Researcher: The nanobody covers a helix and the neighbouring strand of an Lrp/AsnC ligand binding domain-containing protein from Bacteroidota.

Target: MENSFFCNIKLKQHDKKIGHRFVEDILNIDEVVECYHISGDYDFILKVYAKDMKHYQDFVFNKLGSVESIGSTQYFCNGRNKKYA

Starting nanobody: EVQLVESGGGLVQPGGSLRLSCAASGRTSPKMPLAWFRQAPGQEREFVAGISGRDGSTLYADSVRGRFTNSRDNSKNTLYLQMNSLRAEDTAVYYCAAKLAFGEDGVFTESDIMYWGQGTLVTVSS

Here is the predicted structure of the unmutated complex.
Amino acid sequence: MENSFFCNIKLKQHDKKIGHRFVEDILNIDEVVECYHISGDYDFILKVYAKDMKHYQDFVFNKLGSVESIGSTQYFCNGRNKKYA
Amino acid sequence: EVQLVESGGGLVQPGGSLRLSCAASGRTSPKMPLAWFRQAPGQEREFVAGISGRDGSTLYADSVRGRFTNSRDNSKNTLYLQMNSLRAEDTAVYYCAAKLAFGEDGVFTESDIMYWGQGTLVTVSS
């Protein structure tokens, strides 16, 4: 049973081209099942499925860490257990 | 980057049918929600029909529900709009659009659109 995790993403710059590239990159990452554009302190909220906290941490370091448009100091992730339908 | 190219527009009599196509190319994904909007002369651009990327669910504007069918061929990265029982008020430029966000929420607003096609003209006239 996979768990859902939520990540708040802050981009390096408030720029339409950077935001579009971010979404294009995220569209190709299987673990990311939802992506919401928001206003405020963060630019996007991602919903991520991972087996457990270890796999989620690997996802953050290996897949999100390679997304150039994300600002290095703006990662904020919340996790919770959820039954998948 | 994603490019959207519409085709299939033309002149048709009231009560007739027409099928629009939108070819998507570039960095596409099955998760990317796609939609049709239209703009009649002197009017604002309005939502017509959309397909959610993940579960493939479809949404229709009330004015076209039951007459238009939106469908997607992922093997060709192509969105289709089958328009039946056409009326004069369906005359508009029809645009293919790709949404910025994706998920189970199927609401489409113009401000959420990341990419637009160039549009294809549909004229319904006797």
């Amino acid at each position: 049973m996979e768990n859902s995790f939520f990540c708040n993403i802050k981009l390096k710059q408030h720029d339409k081209k950077i935001g579009h590239r971010f979404v294009e990159d995220i569209l190709n990452i299987d673990e990311v099942v939802e992506c919401y554009h928001i206003s405020g302190d963060y630019d996007f909220i991602l919903k991520v499925y991972a087996k457990d906290m270890k796999h989620y941490q690997d996802f953050v370091f290996n897949k999100l860490g390679s997304v150039e448009s994300i600002g290095s100091t703006q990662y904020f992730c919340n996790g919770r257990n959820k039954k998948y339908a | 980057e994603v490019q959207l190219v519409e085709s299939g527009g033309g002149l048709v009599q009231p009560g007739g049918s027409l099928r629009l196509s939108c070819a998507a190319s570039g960095r596409t994904s099955p998760k990317m929600p796609l939609a049709w909007f239209r703009q009649a002369p002197g009017q604002e651009r309005e939502f017509v029909a959309g397909i959610s990327g993940r579960d493939g669910s479809t949404l229709y504007a009330d004015s076209v529900r039951g007459r238009f069918t939106n469908s997607r061929d992922n093997s060709k990265n192509t969105l289709y709009l089958q328009m039946n029982s056409l009326r004069a008020e369906d005359t508009a430029v029809y645009y293919c659009a790709a949404k910025l966000a994706f998920g189970e929420d199927g609401v489409f607003t113009e401000s959420d659109i990341m990419y637009w096609g160039q549009g294809t003209l549909v004229t319904v006239s006797s």

Modeller: All structures and outcomes here are computed predictions, not measurements. Numbering is sequential along each chain, without an antibody scheme. Replaced residues belong to the binder, and the partners they touch belong to the target. Each variant is compared with the parent, the best design so far.

Researcher: Take aspartate 105 to glutamate and isoleucine 113 to valine, at CDR3 positions without steady contacts. Is predicted binding lost?

Modeller: No, it's preserved, and the parent stays. Neither new side chain engages the target steadily.

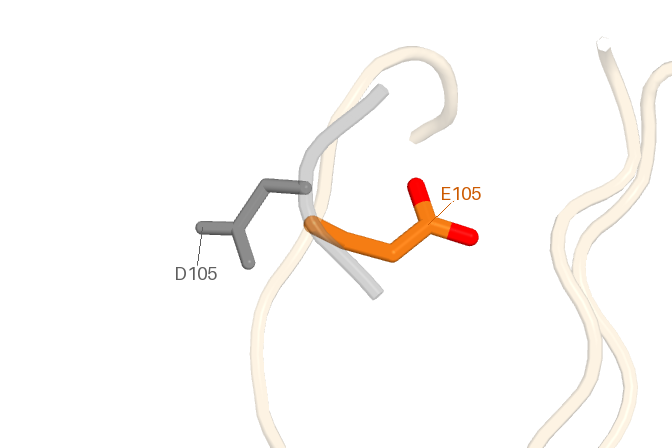
Aspartate 105 to glutamate, with no target residue near enough to draw; close-ups show old side chains gray, new ones orange and target residues blue. Each close-up shows one of several predicted models, with close polar atoms joined by dashes; the description keeps to bonds found in a majority of the models.

Researcher: Try arginine 27 to lysine, lysine 31 to tryptophan and arginine 54 to leucine. In CDR1, Arg27 forms salt bridges with Glu24 and Asp25, while Lys31 hydrogen-bonds to the backbone of Leu27, Ile29 and Val32. CDR2's Arg54 touches Val33. Is modelled binding gained or reduced?

Modeller: Neither, so the parent stays. The binder shifts: Lys27 pairs with Asp30, Leu54 meets Glu34, and Trp31 lies between helix and strand. New packing may offset the lost hydrogen bonds.

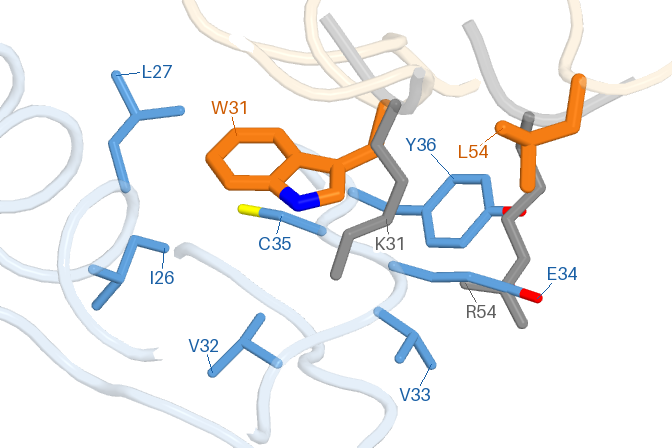
Lysine 31 to tryptophan and arginine 54 to leucine near target Leu27, Val33 and Glu34, with the old binder laid onto the new pose.

Researcher: Now phenylalanine 102 to tryptophan, methionine 114 to glutamine and tyrosine 115 to arginine, all in CDR3. Phe102 nestles against Ile26, Leu27 and Val32 through Cys35. Met114 touches His20 and Val23, and Tyr115 hydrogen-bonds to Glu24. What is the expected affinity change?

Modeller: A decrease, with no reliable placement of the binder. Tryptophan may be too bulky for that groove, but the other replacements could also be responsible.

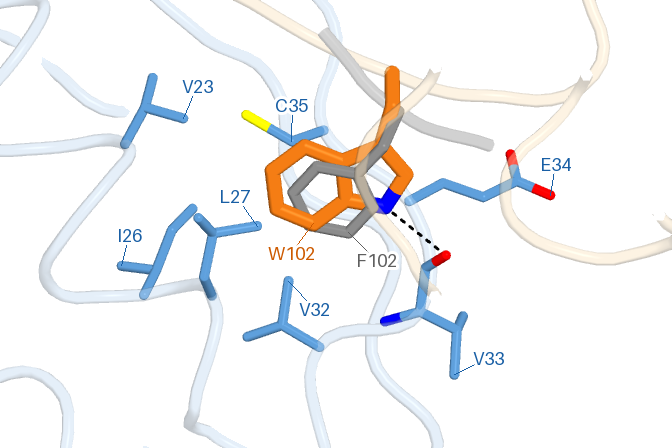
Phenylalanine 102 to tryptophan beside target Ile26, Leu27 and Cys35.

Researcher: Is predicted binding lost with lysine 31 to valine and phenylalanine 102 to histidine? Both original residues touch Leu27.

Modeller: Yes, it declines, and the docking becomes uncertain. Valine cannot donate lysine's hydrogen bonds or match tryptophan's packing, and histidine may be too polar for the groove.

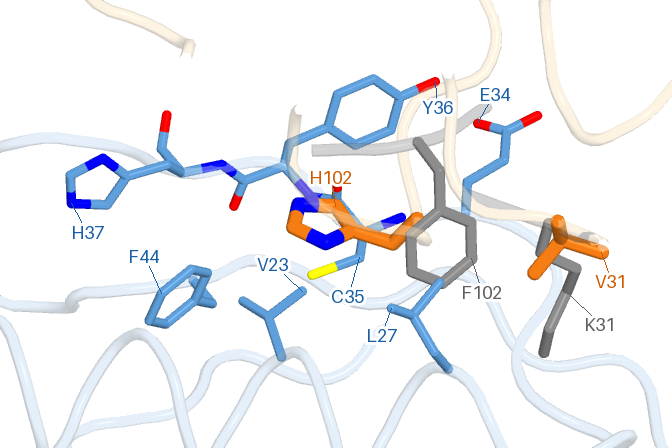
Phenylalanine 102 to histidine and lysine 31 to valine, laid onto the parent's pose, near target Leu27 and Cys35.

Researcher: Consider leucine 100 to phenylalanine, alanine 101 to leucine and tyrosine 115 to asparagine. These CDR3 residues contact Val23 and His37, Tyr36, and Glu24, respectively. Is modelled binding gained or reduced?

Modeller: Reduced, with no dependable pose. The larger side chains may crowd the strand, while asparagine may fall short of Glu24.

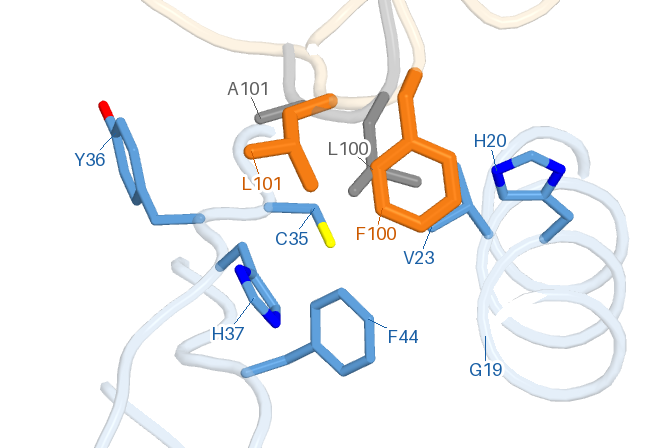
Leucine 100 to phenylalanine and alanine 101 to leucine near target Val23, Tyr36 and His37.

Researcher: What affinity change is expected from methionine 32 to glutamine with aspartate 105 to glutamate? CDR1's Met32 rests on Leu27, and Asp105 has no steady partner.

Modeller: None to speak of; the parent stays. Gln32 keeps that contact, suggesting this spot tolerates a polar tip. Glu105 stays unengaged, and the binder's Met114 adds contact with Glu24.

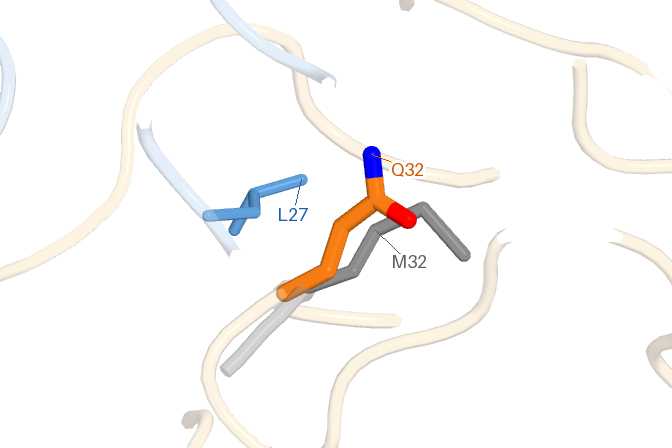
Methionine 32 to glutamine beside target Leu27.

Researcher: Take aspartate 55 to glycine in CDR2, with lysine 99 to proline and aspartate 105 to glutamate in CDR3. None of the originals steadily touches the target. Is predicted binding lost?

Modeller: No, it's gained, and this becomes the parent. Glu105 grazes Tyr36, and the binder's Asp112 gains a hydrogen bond to His37. Variants with Glu105 were neutral earlier, so the other replacements probably contribute, perhaps through proline restraining CDR3.

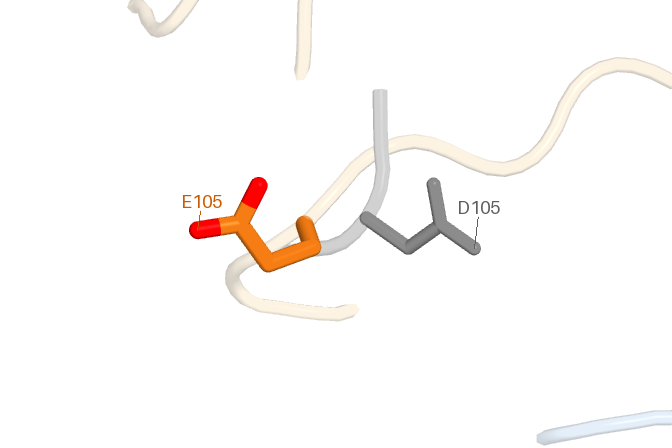
Aspartate 105 to glutamate, with no target residue close enough to draw.

Researcher: Try arginine 27 to lysine, phenylalanine 102 to tyrosine and tyrosine 115 to arginine. Arg27 and Tyr115 engage the helix's acidic residues, and Phe102 fills the groove. Is modelled binding gained or reduced?

Modeller: Greatly reduced, and the placement is unreliable. Lys27 was tolerated in another combination, so suspicion falls more on burying tyrosine's hydroxyl or losing Tyr115.

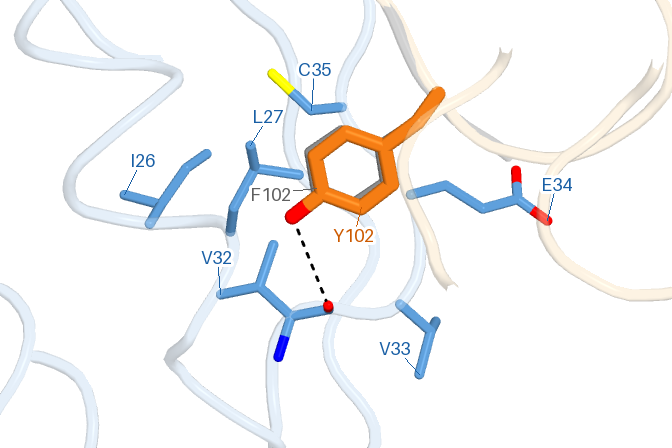
Phenylalanine 102 to tyrosine among target Ile26, Leu27, Val32 and Cys35.

Researcher: What is the expected affinity change for serine 29 to glutamate and methionine 114 to alanine? CDR1's Ser29 touches Leu27, and Met114 covers His20 and Val23.

Modeller: A decrease, without a trustworthy pose. Alanine probably leaves Val23 less covered, and glutamate adds negative charge near an acidic helix.

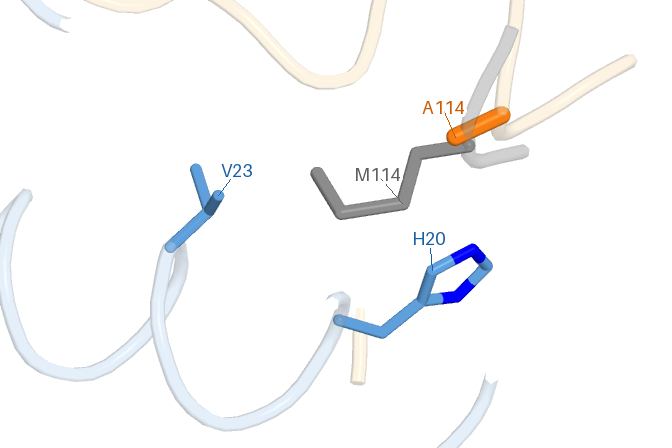
Methionine 114 to alanine near target His20 and Val23.

Researcher: Is predicted binding lost with phenylalanine 102 to methionine and glycine 103 to alanine? Beside the groove-filling Phe102, Gly103 skims Val33, Glu34 and Tyr36.

Modeller: Yes, it declines sharply, and no convincing arrangement emerges. Flexible methionine may replace a flat ring poorly, and alanine may hinder the loop's turn.

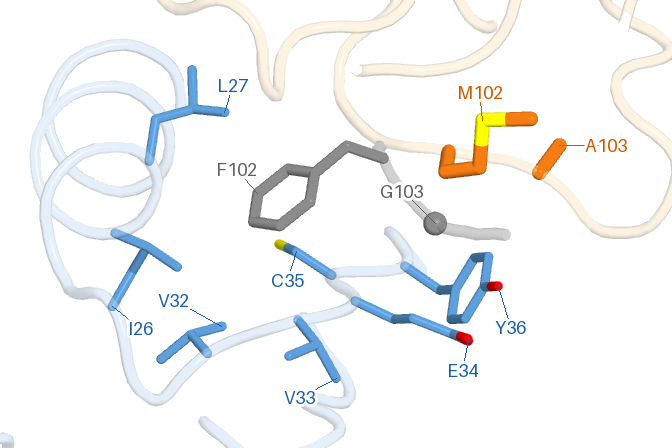
Phenylalanine 102 to methionine and glycine 103 to alanine, laid onto the parent's pose, beside target Leu27, Val33 and Tyr36.

Researcher: Consider lysine 31 to leucine and aspartate 112 to asparagine. Lys31 bonds to the backbone at the helix's end, and CDR3's Asp112 bonds to His37. Is modelled binding gained or reduced?

Modeller: Much reduced, with the docking unresolved. Leucine has no amine for those carbonyls, and uncharged asparagine may partner histidine less well. Either could matter.

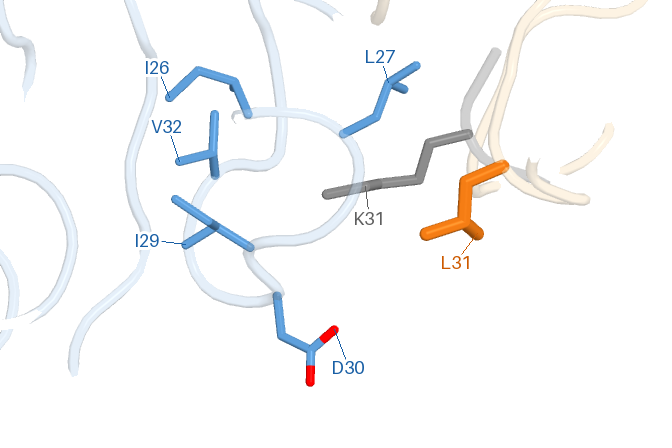
Lysine 31 to leucine near target Leu27, Ile29 and Val32.

Researcher: What affinity change is expected from methionine 32 to glutamine and serine 52 to threonine? Met32 touches Leu27, while CDR2's Ser52 has no steady contact.

Modeller: An increase, making this the parent. Gln32 still meets Leu27, and the binder's Tyr115 now also leans on Glu24. Thr52 stays off the target, so the contacts explain little of the gain.

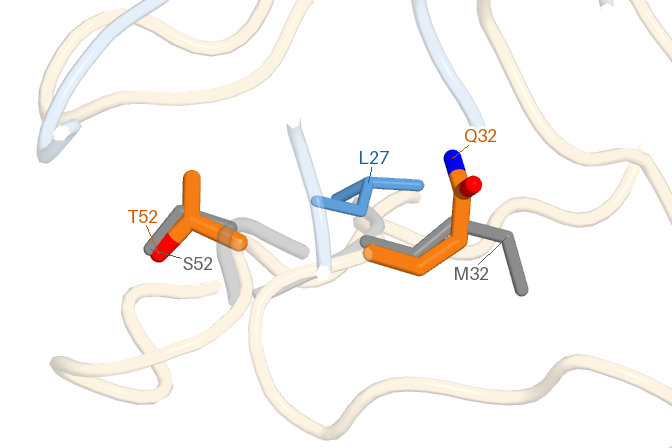
Methionine 32 to glutamine and serine 52 to threonine, with target Leu27.

Researcher: Now leucine 100 to glutamate and glycine 103 to isoleucine. Leu100 sits against Val23 and His37, and Gly103 skims the strand. Is predicted binding lost?

Modeller: Yes, it falls steeply, leaving the binder's position uncertain. Burying a charge against Val23 is probably costly, and isoleucine may distort the turn.

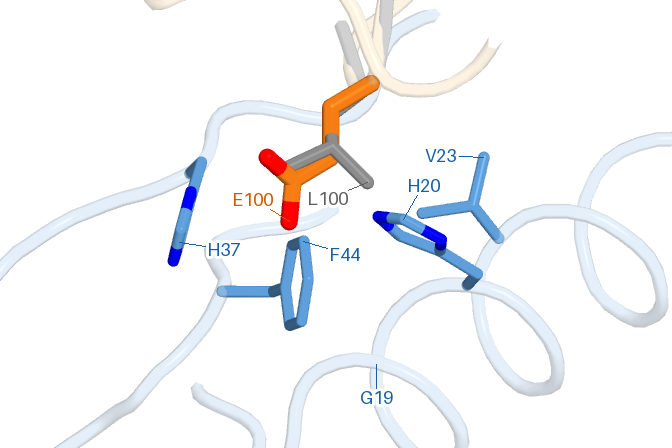
Leucine 100 to glutamate near target Val23, His37 and Phe44.

Researcher: Is modelled binding gained or reduced with glycine 103 to valine and valine 107 to asparagine? Gly103 brushes Tyr36, and CDR3's Val107 rests against it.

Modeller: Reduced. Val103 takes up Tyr36, Asn107 loses it, and the binder shifts. Its Arg54 gains backbone hydrogen bonds, but its Arg27 loses the Asp25 salt bridge. Added bulk at 103 may force this rearrangement.

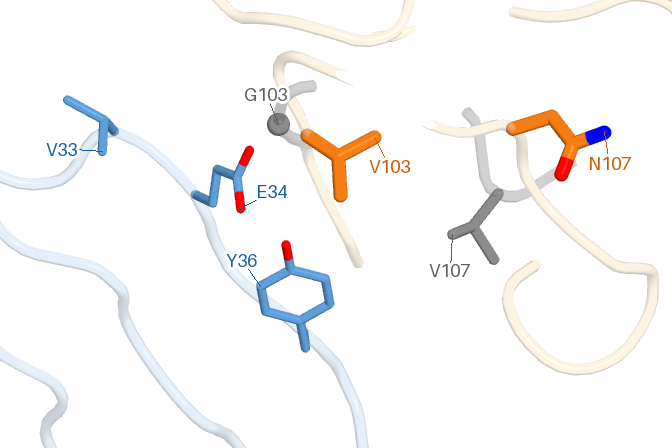
Glycine 103 to valine and valine 107 to asparagine beside target Val33, Glu34 and Tyr36.

Researcher: What is the expected affinity change for glutamine 32 to isoleucine and leucine 100 to glutamine? Gln32 touches Leu27, and Leu100 touches Val23 and His37.

Modeller: A decrease. Ile32 keeps its contact, but Gln100 only brushes the pocket around Val23, His37 and Phe44, which probably prefers a nonpolar occupant.

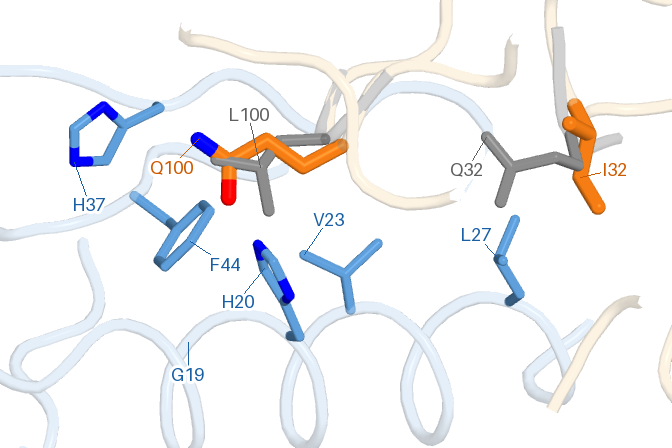
Leucine 100 to glutamine and glutamine 32 to isoleucine near target Val23, Leu27, His37 and Phe44.

Researcher: Take alanine 101 to glycine and glycine 106 to valine in CDR3. Ala101 rests on Tyr36, and Gly106 has no steady partner. Is predicted binding lost?

Modeller: No, it's gained by a large margin, giving a new parent. Gly101 lightly touches Val23 and Cys35, and Val106 grazes Tyr36. The binder's Glu104 no longer sits near the like-charged Glu34. The loop may seat better with less repulsion, though neither replacement can be credited alone.

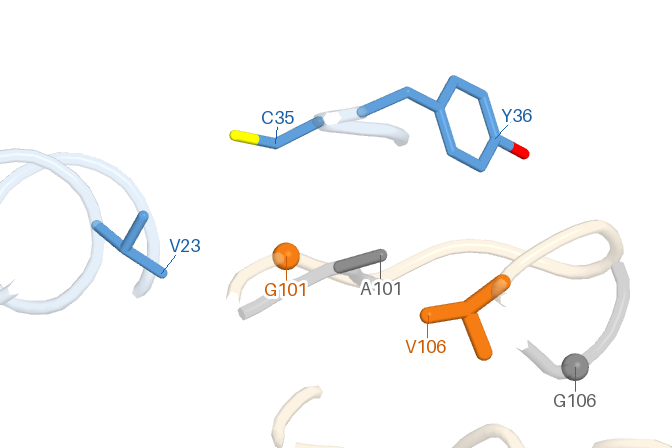
Alanine 101 to glycine and glycine 106 to valine near target Val23, Cys35 and Tyr36.

Researcher: Try arginine 27 to leucine and methionine 114 to isoleucine. Arg27 now pairs with Asp25, though near the positive Arg21, and Met114 covers His20 and Val23. Is modelled binding gained or reduced?

Modeller: Strongly reduced. The new leucine makes no steady contact, and Ile114 keeps only His20. The binder's Asp112 loses His37, and its Glu104 approaches Glu34 again. Both charge pairing and methionine's reach probably matter.

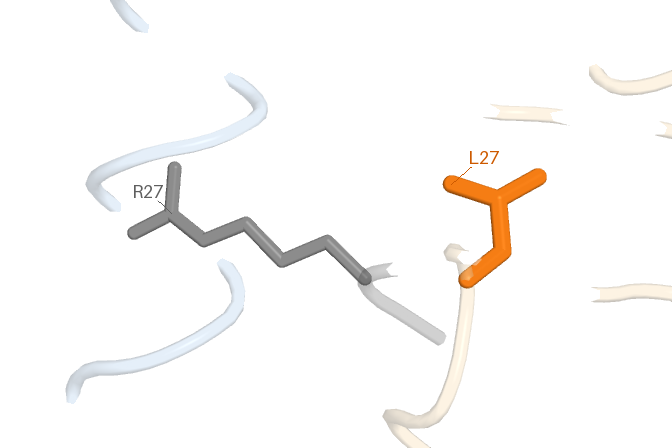
Arginine 27 to leucine, with the old binder laid onto the new pose and no target residue near enough to draw.

Researcher: What affinity change is expected from leucine 100 to isoleucine, glycine 101 to alanine and valine 106 to glycine? Leu100 now contacts His20, Val23, His37 and Phe44; Gly101 skims Val23 and Cys35, and Val106 skims Tyr36.

Modeller: A large decrease. Ile100 misses His20, Ala101 returns to Tyr36, and Gly106 loses touch. Again the Asp112 bond to target His37 goes and the glutamates converge. Undoing the earlier pair probably accounts for part of this.

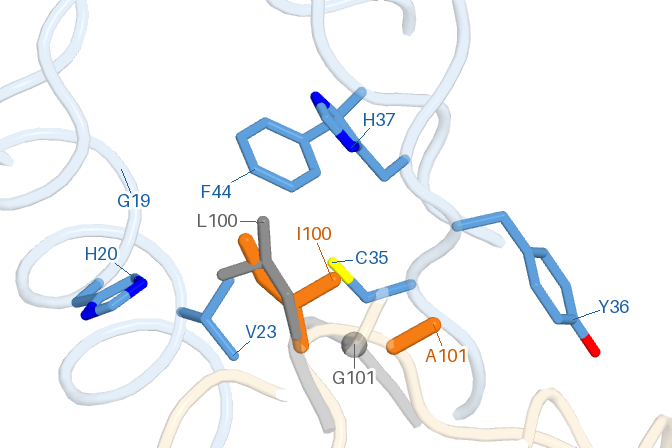
Leucine 100 to isoleucine and glycine 101 to alanine near target His20, Val23 and Tyr36.

Researcher: Is predicted binding lost with leucine 100 to isoleucine and glutamate 105 to valine? Leu100 fills its pocket, and Glu105 now lies against Tyr36, with a backbone hydrogen bond.

Modeller: Yes, it declines. Ile100 again misses His20, and Val105 only grazes Tyr36. The Asp112 bond to target His37 disappears, and the glutamates draw close once more. Leucine's shape may matter, though Ile100 never appears alone.

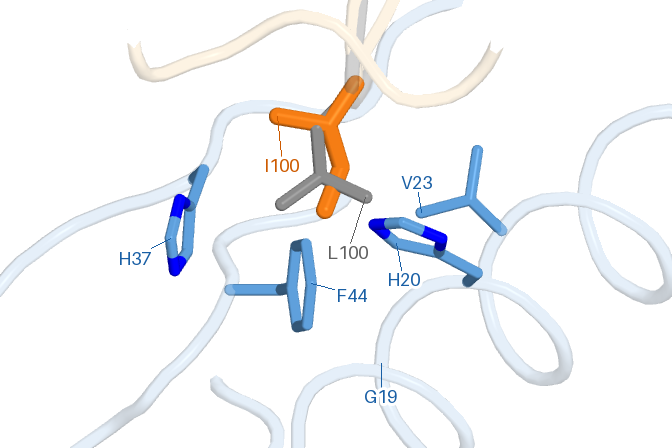
Leucine 100 to isoleucine near target His20, Val23, His37 and Phe44.

Researcher: Which design is best overall?

Modeller: The one carrying Gln32, Thr52, Gly55, Pro99, Gly101, Glu105 and Val106. It is predicted to bind far better than the start, with moderate confidence in its interface.

Final nanobody: EVQLVESGGGLVQPGGSLRLSCAASGRTSPKQPLAWFRQAPGQEREFVAGITGRGGSTLYADSVRGRFTNSRDNSKNTLYLQMNSLRAEDTAVYYCAAPLGFGEEVVFTESDIMYWGQGTLVTVSS

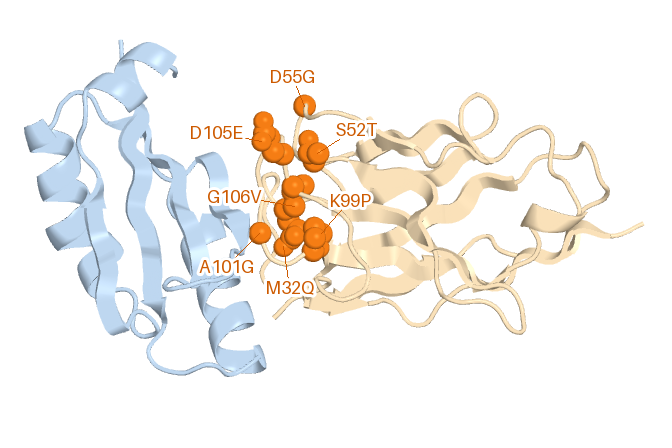
The final complex, target pale blue and binder pale orange, with side chains that differ from the start as orange spheres.

Researcher: What does this target want from a binder?

Modeller: The predictions favor a CDR3 with phenylalanine at 102, filling the groove between helix and strand and pairing backbones with target Cys35. They favor leucine at 100 against Val23 and Phe44, and long, nonpolar methionine at 114 over His20 and Val23. Around these, they favor Lys31 donating hydrogen bonds to the backbone at the helix's end, Arg27 and Tyr115 facing Asp25 and Glu24, Asp112 facing His37, and Glu105 against Tyr36.

Glycines at 101 and 103, with Pro99 and Val106, appear to suit the loop's shape. The predictions argue against polar residues at 100, replacing Phe102, bulk at 103, aliphatic residues at 31 and negative charge near target Glu34. Since replacements came in groups, each of these preferences remains an inference.